# A nanobody against a DUF2513 domain-containing protein

The starting design was a 113-residue nanobody, modelled against helices and loops of a DUF2513 domain-containing protein from Gammaproteobacteria. All structures and binding outcomes here were computed, and none was measured in an assay.

Target sequence: MQRDMDLLREILLKLEGMSQQANSILTFKAGDLGIEGFTDDQVIYHFRLLADEGYIDQGGRPPLSGLMFRQLTWKGHDFADSVRDSEIWRKARGGALAAGGWTLDLIKDLAKGYVRKKLSDTTGIEL

Starting nanobody: EVQLVESGGGVVQPGGSLRLSCVASRIIEDLGYIAWYRQTPGNQRDWLATISEYGGEKYADSVKGRFTVSRDNAKNTVYLQMNSLRPEDTALYYCRDRDYDYWGQGTLVTVSS

Modelled complex:
Amino acid sequence: MQRDMDLLREILLKLEGMSQQANSILTFKAGDLGIEGFTDDQVIYHFRLLADEGYIDQGGRPPLSGLMFRQLTWKGHDFADSVRDSEIWRKARGGALAAGGWTLDLIKDLAKGYVRKKLSDTTGIEL
Amino acid sequence: EVQLVESGGGVVQPGGSLRLSCVASRIIEDLGYIAWYRQTPGNQRDWLATISEYGGEKYADSVKGRFTVSRDNAKNTVYLQMNSLRPEDTALYYCRDRDYDYWGQGTLVTVSS
């Protein structure tokens, strides 16, 4: 199953938007994220990749069917912050495609570069 | 203000074809990640198709083989070509920019004899 950068972003932003009490764990189905155009297997696979790579704290052993979510980790929030702005995201995705491939680190670095450019253009301060 | 504008809806006989267009307002520079939906009265919007910036196309089973999504970057336009139309395809059709989560106002398609 090939990784989809749009799906990874959509999952993280949906999870970031969930309200939760400290130490609460949510249990839900892949379809509850409301991400159309992807199968439940694709959503579960990408969610688990994010958890395994330290972006998502599942809060415990995953259920046999469905998803568990406690919080985004520091790493998860850092990525979400980098790609939340739709203009920055579209530019970072376009830059990654022009480079002939993508990784999360490349997308994050491109997004940071576009943020620096935007700040420089707005403030006149070179970063 | 960012808006999407759908056009190309109308009345067509069963078995006919229509091509819908989705054009961004001047505020959106490019249409990179666009999906088409439809809605009948009393129901939720149903996802139909998605086209990504890198040309990937996805279709719901209900329209696979009959509908085709495409883009023309020079015109900043995404199309939905609808073939072999059926009465159950009668609906209000929307485009959605999935990067910004913006929706158009919809264009009505009526399939009747």

Numbering is sequential along each chain, with no antibody scheme. The binder's CDR3 spanned oppositely charged patches: Arg96 and Arg98 paired with target Glu36 and Glu10, while Asp97 and Asp99 paired with target Arg90, and Asp99 also with Arg93. Binder Tyr33 lay against target Asp6, and framework Tyr37 and Trp47 met the target loop around Glu36. Each trial was compared with the best design so far, called the reference.

## Trial 1: Ser52Arg

In this binder, Ser52Arg was predicted to boost binding greatly. The CDR2 serine had only grazed target Asp6, whereas arginine formed salt bridges with both Asp4 and Asp6. Its length and positive charge probably suited this acidic patch, outweighing the loss of binder Glu53's bridge to target Arg93. This design became the reference.

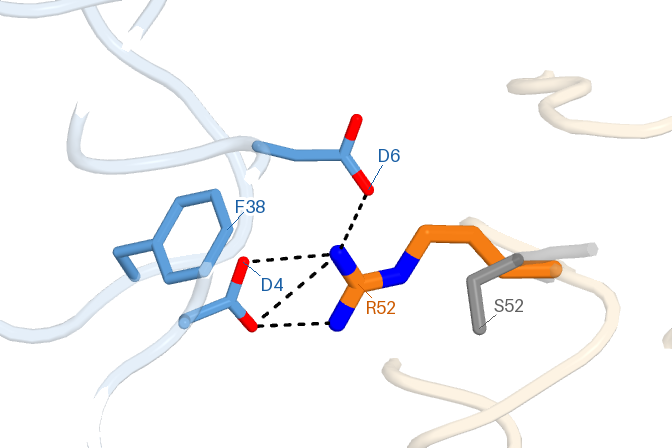
Ser52Arg beside target Asp4, Asp6 and Phe38, with the old side chain gray, the new one orange and target residues blue. Throughout, dashed lines are the polar contacts of just the one model drawn; only those that persist from model to model count as bonds in the text.

## Trial 2: Ile28Asn

The binder with Ile28Asn was expected to bind less avidly than the reference, and was dropped. The CDR1 isoleucine had brushed target Arg90, while asparagine made no lasting contact. Binder Tyr54 also lost a hydrogen bond to target Asp4, but these small changes offered no clear explanation.

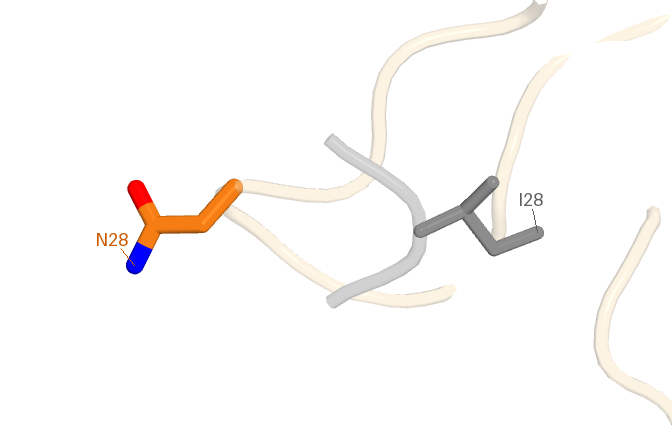
Ile28Asn, with the old binder laid onto the new pose and no target residue near enough to draw.

## Trial 3: Arg52Lys, Tyr54Phe, Asp97Asn, Tyr100Thr

The computed verdict on these mutations was sharply reduced binding, and the reference stayed. The variant could not be placed reliably. Lysine kept the charge at 52, but Phe54 lacked the hydroxyl that had bonded to target Asp4 and Asp6. Asn97 lacked the charge that had paired with target Arg90, and Thr100 the ring that had covered target Ser86, Glu87 and Arg90. No single loss could be blamed.

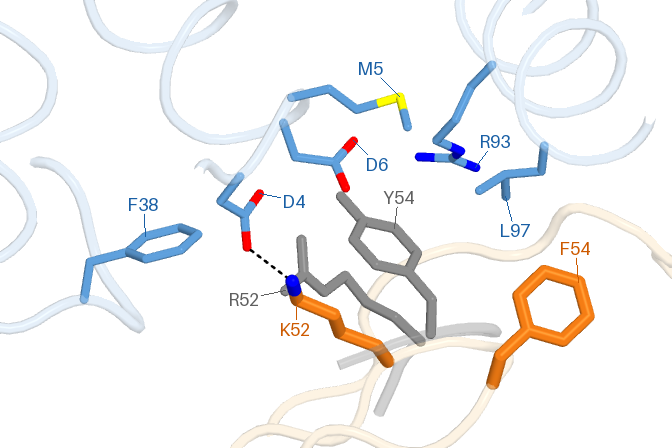
Tyr54Phe and Arg52Lys near target Asp4, Asp6, Arg93 and Leu97.

## Trial 4: Gly32Ser, Tyr33Glu, Asp99Asn, Tyr100Leu

Against this variant, the reference was predicted to remain by far the better binder. No dependable pose emerged. Glu33 put negative charge where tyrosine had met target Asp6 and Glu10, and Asn99 removed it beside target Arg90 and Arg93. Both plausibly worked against the target's charge pattern, though the accompanying mutations could also have contributed.

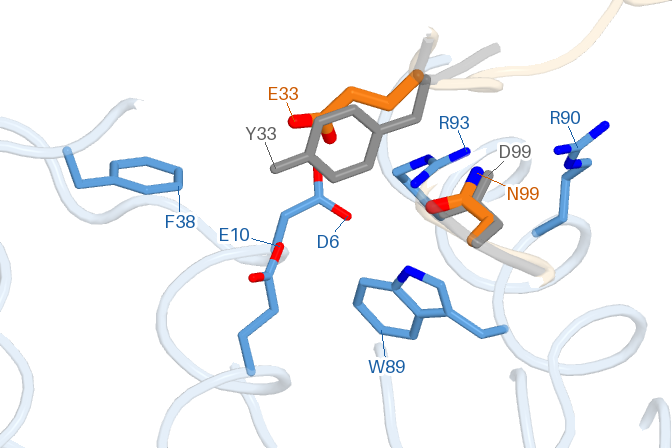
Asp99Asn and Tyr33Glu laid onto the earlier pose, near target Asp6, Glu10, Arg90 and Arg93.

## Trial 5: Ile28Asn, Glu29Phe, Gly32Glu, Glu57Ile

Under these mutations, the modelled interface became stronger. In CDR1, Gly32 had hardly reached target Arg90 and Arg93, but glutamate formed salt bridges with both and lay against Arg90. Phe29 skimmed that arginine, while Asn28 and Ile57 made no steady contact. Binder Tyr54 exchanged its hydrogen bond to target Asp4 for one to Arg93, and binder Asp99 regained one to target Trp89.

Glu32 was the likeliest contributor, although it was not tested alone. All four mutations entered the reference, including Ile28Asn, which had been unfavorable by itself.

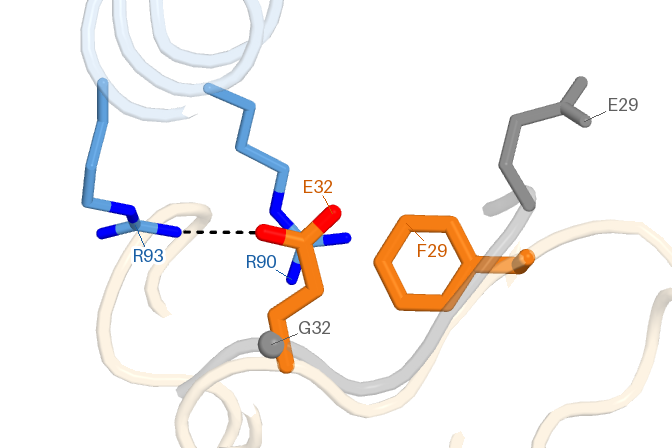
Gly32Glu and Glu29Phe beside target Arg90 and Arg93.

## Trial 6: Phe29Tyr, Asp30Ile, Arg52Thr, Glu53Ile

In this binder, the set was predicted to reduce binding greatly, and it was discarded. Tyr29 gained a hydrogen bond to target Arg90, Ile30 kept the backbone bond to it, and position 53 stayed out of contact. Thr52, however, lost the bridges to target Asp4 and Asp6. Given the first trial, that was the most plausible cause.

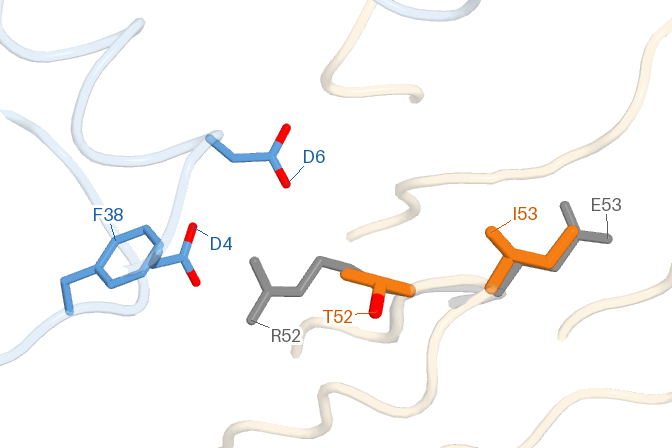
Arg52Thr and Glu53Ile near target Asp4, Asp6 and Phe38.

## Trial 7: Tyr33Ile, Arg52Leu, Asp99Asn, Tyr100Asp

This variant was expected to bind far less avidly than the reference, which was kept. Its placement was uncertain. Leu52 and Asn99 lacked the charges that had engaged the target's acidic and basic patches, and both mutated tyrosines gave up their packing rings. These losses could not be separated.

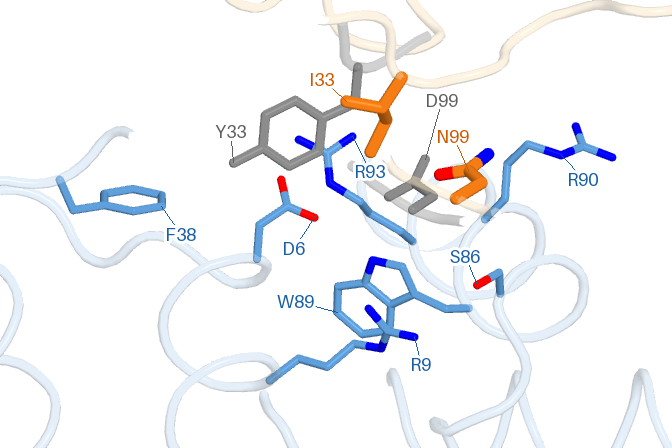
Asp99Asn and Tyr33Ile near target Asp6, Trp89, Arg90 and Arg93.

## Trial 8: Asp30Asn, Tyr54Ala, Lys58Thr, Asp99Glu

The computed verdict was much reduced binding, leaving the reference unchanged. Asn30 preserved the backbone bond to target Arg90. Ala54 still touched target Leu97 but lost Asp6 and Arg93, and Thr58 lost the bond to target Gly37's backbone. Glu99 bridged to target Arg90 but no longer to Arg93, and binder Arg96 parted from target Glu36. The cost was probably spread over several positions.

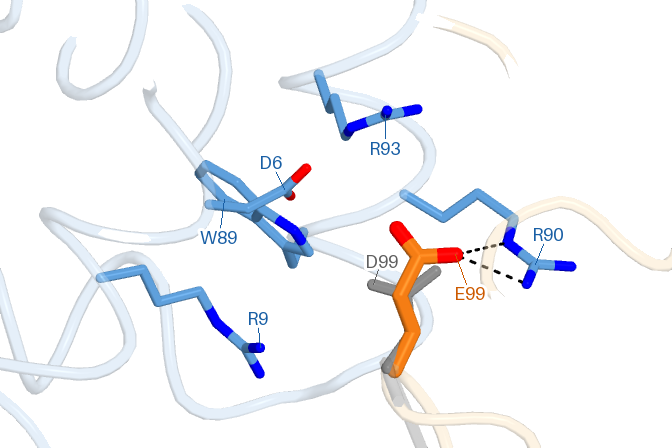
Asp99Glu near target Asp6, Trp89, Arg90 and Arg93.

## Trial 9: Tyr33Arg

Had Tyr33Arg gone ahead, predicted binding would have fallen far below that of the reference. The tyrosine had rested on target Asp6. Arginine kept that contact and added salt bridges to Asp6 and Glu10, but it also brought positive charge near target Arg93. Repulsion there, or loss of the ring's fit, may have outweighed the new pairs.

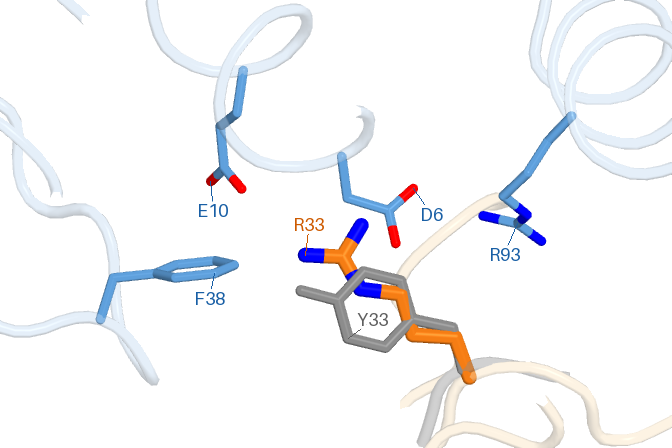
Tyr33Arg among target Asp6, Glu10, Phe38 and Arg93.

## Trial 10: Arg52Ala, Arg98Lys, Asp99Glu, Tyr100Gly

Under these mutations, the interface was predicted to be much weaker, and none was kept. The model found no convincing arrangement. Ala52 could not pair with target Asp4 and Asp6, and Gly100 had no side chain to pack. Lys98 and Glu99 preserved charge while changing geometry, but their effects were obscured by the other losses.

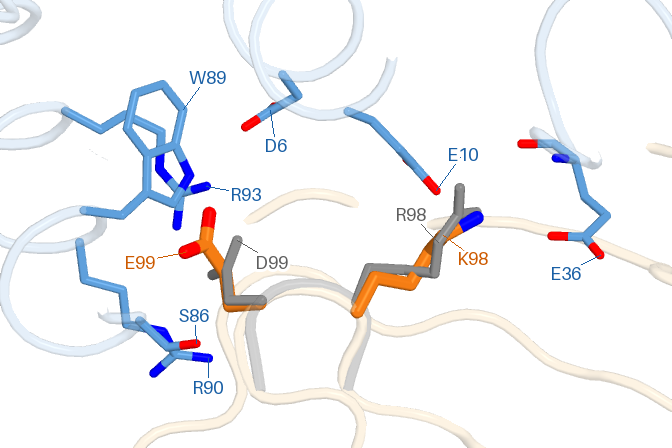
Asp99Glu and Arg98Lys laid onto the earlier pose, near target Glu10, Glu36, Arg90 and Arg93.

## Trial 11: Asp99Ser

In this binder, Asp99Ser greatly reduced predicted binding and was dropped. Serine kept only the backbone bond to target Ser86, losing the bridges to Arg90 and Arg93 and the hydrogen bond to Trp89. Binder Tyr54 also lost its bonds to target Asp6 and Arg93. The aspartate apparently contributed far more than its closeness to the like-charged target Asp6 cost.

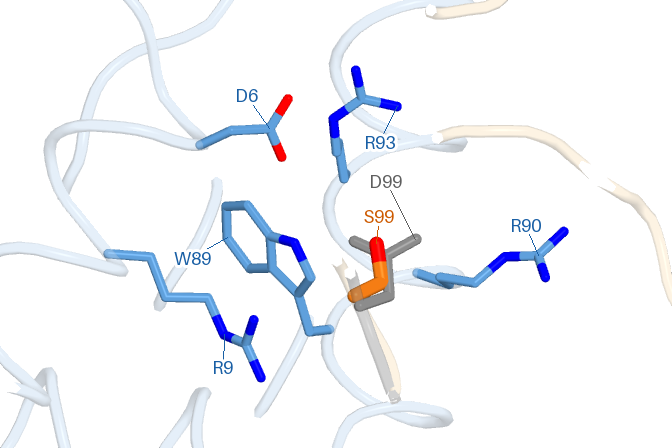
Asp99Ser near target Asp6, Trp89, Arg90 and Arg93.

## Trial 12: Tyr33Asp, Arg52Leu, Tyr54Val, Arg98Met

The binder with these mutations was expected to bind much less avidly than the reference, and was set aside. No trustworthy complex was obtained. Leu52 and Met98 removed the positive partners of target Asp4, Asp6 and Glu10, while Asp33 added a like charge and Val54 lost the hydroxyl. Together they probably left the acidic patch poorly matched.

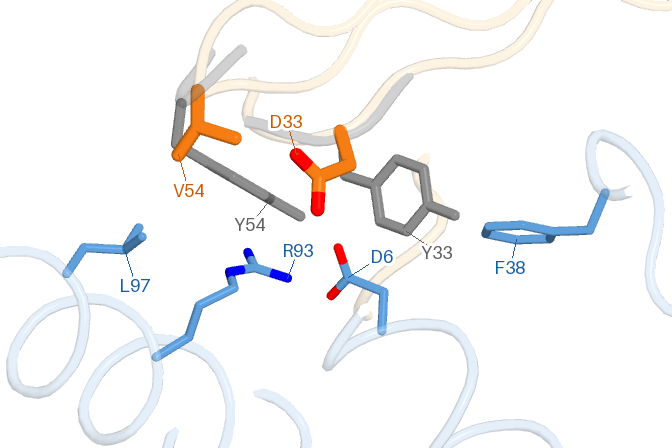
Tyr54Val and Tyr33Asp laid onto the earlier pose, near target Asp6, Phe38, Arg93 and Leu97.

## Trial 13: Arg96Tyr

The computed verdict on Arg96Tyr was reduced binding, so arginine stayed. Its salt bridge to target Glu36 vanished, and tyrosine found no stable contact. Binder Lys58 also lost its bond to target Gly37, suggesting a looser hold on that loop. The penalty was plain, though milder than that of replacing binder Asp99.

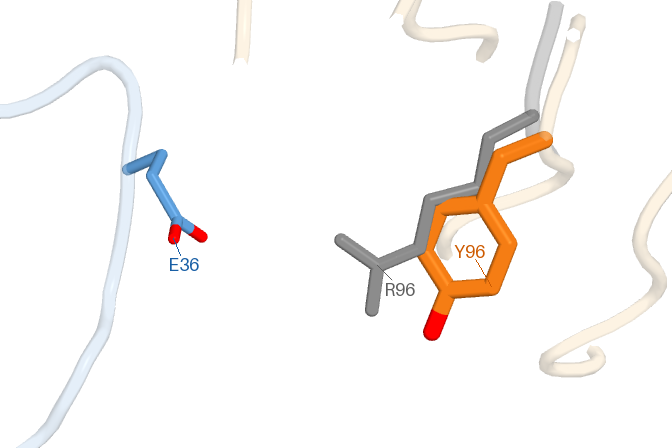
Arg96Tyr beside target Glu36.

## Trial 14: Tyr33Ser

Against Tyr33Ser, the reference was predicted to remain much the better binder. This single mutation left the binder without a reliable pose, although the tyrosine's only steady contact had been with target Asp6. That contact hardly explained the loss. Taken with Tyr33Arg, the result suggested that the ring filled space or supported neighboring binder loops.

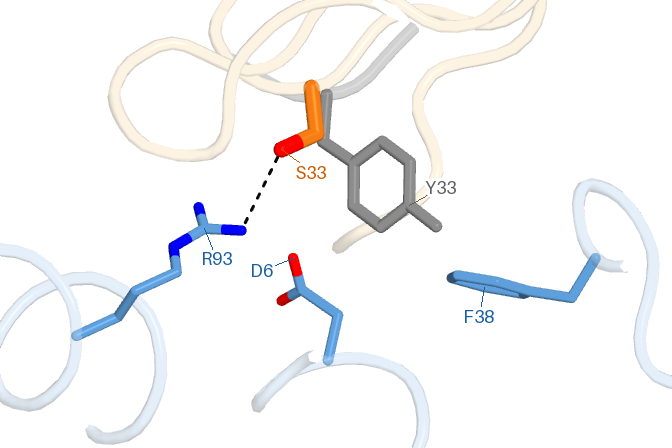
Tyr33Ser near target Asp6, Phe38 and Arg93.

## Trial 15: Phe29Trp, Glu32Phe, Tyr33Gly, Asp97Glu

Under this set, the expected interface became far weaker, and the reference stood. The binding position was unresolved. Phe32 removed the charge facing target Arg90 and Arg93, and Gly33 removed the ring, which the preceding trial suggested might be damaging enough alone. Little could be learned about Trp29 or Glu97.

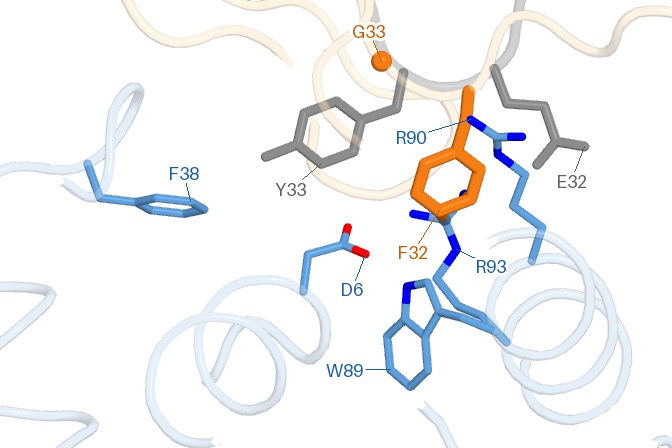
Glu32Phe and Tyr33Gly near target Asp6, Arg90 and Arg93.

## Trial 16: Asp99Tyr

In this binder, Asp99Tyr was predicted to reduce binding greatly and was not retained. Tyrosine hydrogen-bonded to target Asp6 and Arg93 and lay against Trp89 and Arg90, but could not replace the salt bridges. Binder Glu32 also lost its bridge to target Arg93. As with serine, a neutral side chain seemed a poor match for these arginines.

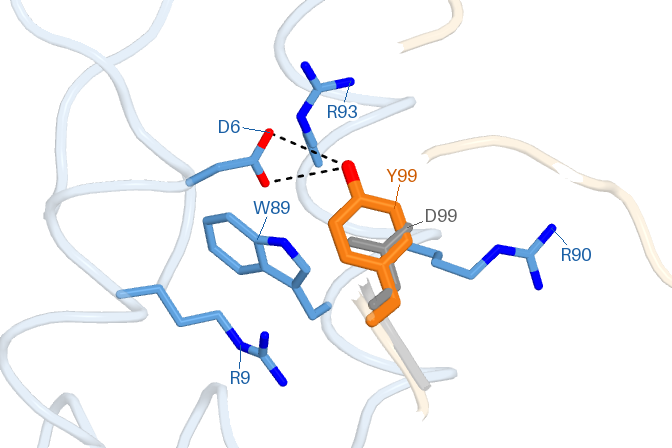
Asp99Tyr among target Asp6, Trp89, Arg90 and Arg93.

## Trial 17: Arg52Val, Tyr54Ile, Asp99Ser, Tyr100Glu

This variant was expected to bind far less avidly than the reference, and was discarded. It could not be positioned with confidence. Val52 and Ser99 removed charges that single mutations had shown to be favorable, while Ile54 and Glu100 removed aromatic packing. Several losses probably combined.

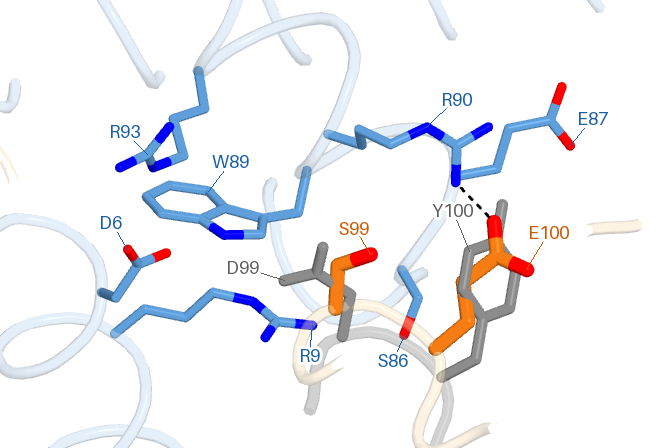
Asp99Ser and Tyr100Glu near target Ser86, Glu87, Arg90 and Arg93.

## What this target wants from a binder

The best design came from trial 5 and carried Ile28Asn, Glu29Phe, Gly32Glu, Ser52Arg and Glu57Ile. Its interface was modelled confidently, and its predicted binding was far better than the start's.

Final nanobody: EVQLVESGGGVVQPGGSLRLSCVASRINFDLEYIAWYRQTPGNQRDWLATIREYGGIKYADSVKGRFTVSRDNAKNTVYLQMNSLRPEDTALYYCRDRDYDYWGQGTLVTVSS

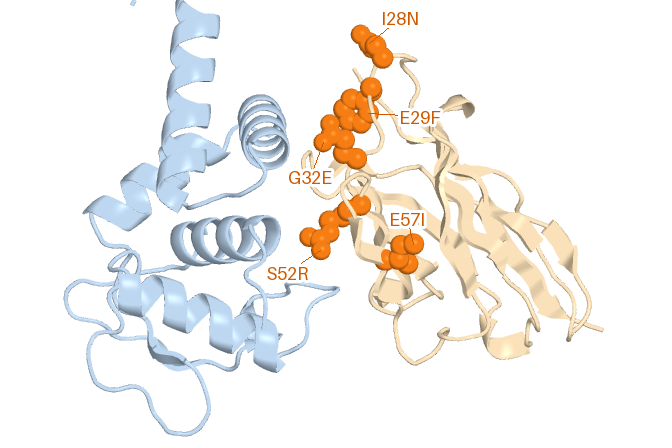
The final complex, with the target pale blue, the binder pale orange and side chains that differ from the start as orange spheres.

The predictions favored matching each charged patch of the target. On the acidic side, that meant binder Arg52 against target Asp4 and Asp6, and binder Arg96 against target Glu36. On the basic side, it meant binder Asp99 against target Arg90 and Arg93. Between the patches, binder position 33 favored tyrosine. Single mutations supported each of these choices.

Binder Glu32 and Asp97 at the basic patch, Arg98 at target Glu10, and the rings of Tyr54 and Tyr100 also appeared useful, but were changed only in groups. Framework Tyr37 and Trp47 went untested.

The predictions argued against neutralizing binder positions 52, 96 or 99, and against shrinking or charging Tyr33. New contacts alone were a poor guide: both Tyr33Arg and Asp99Tyr made some, yet were predicted to bind far worse.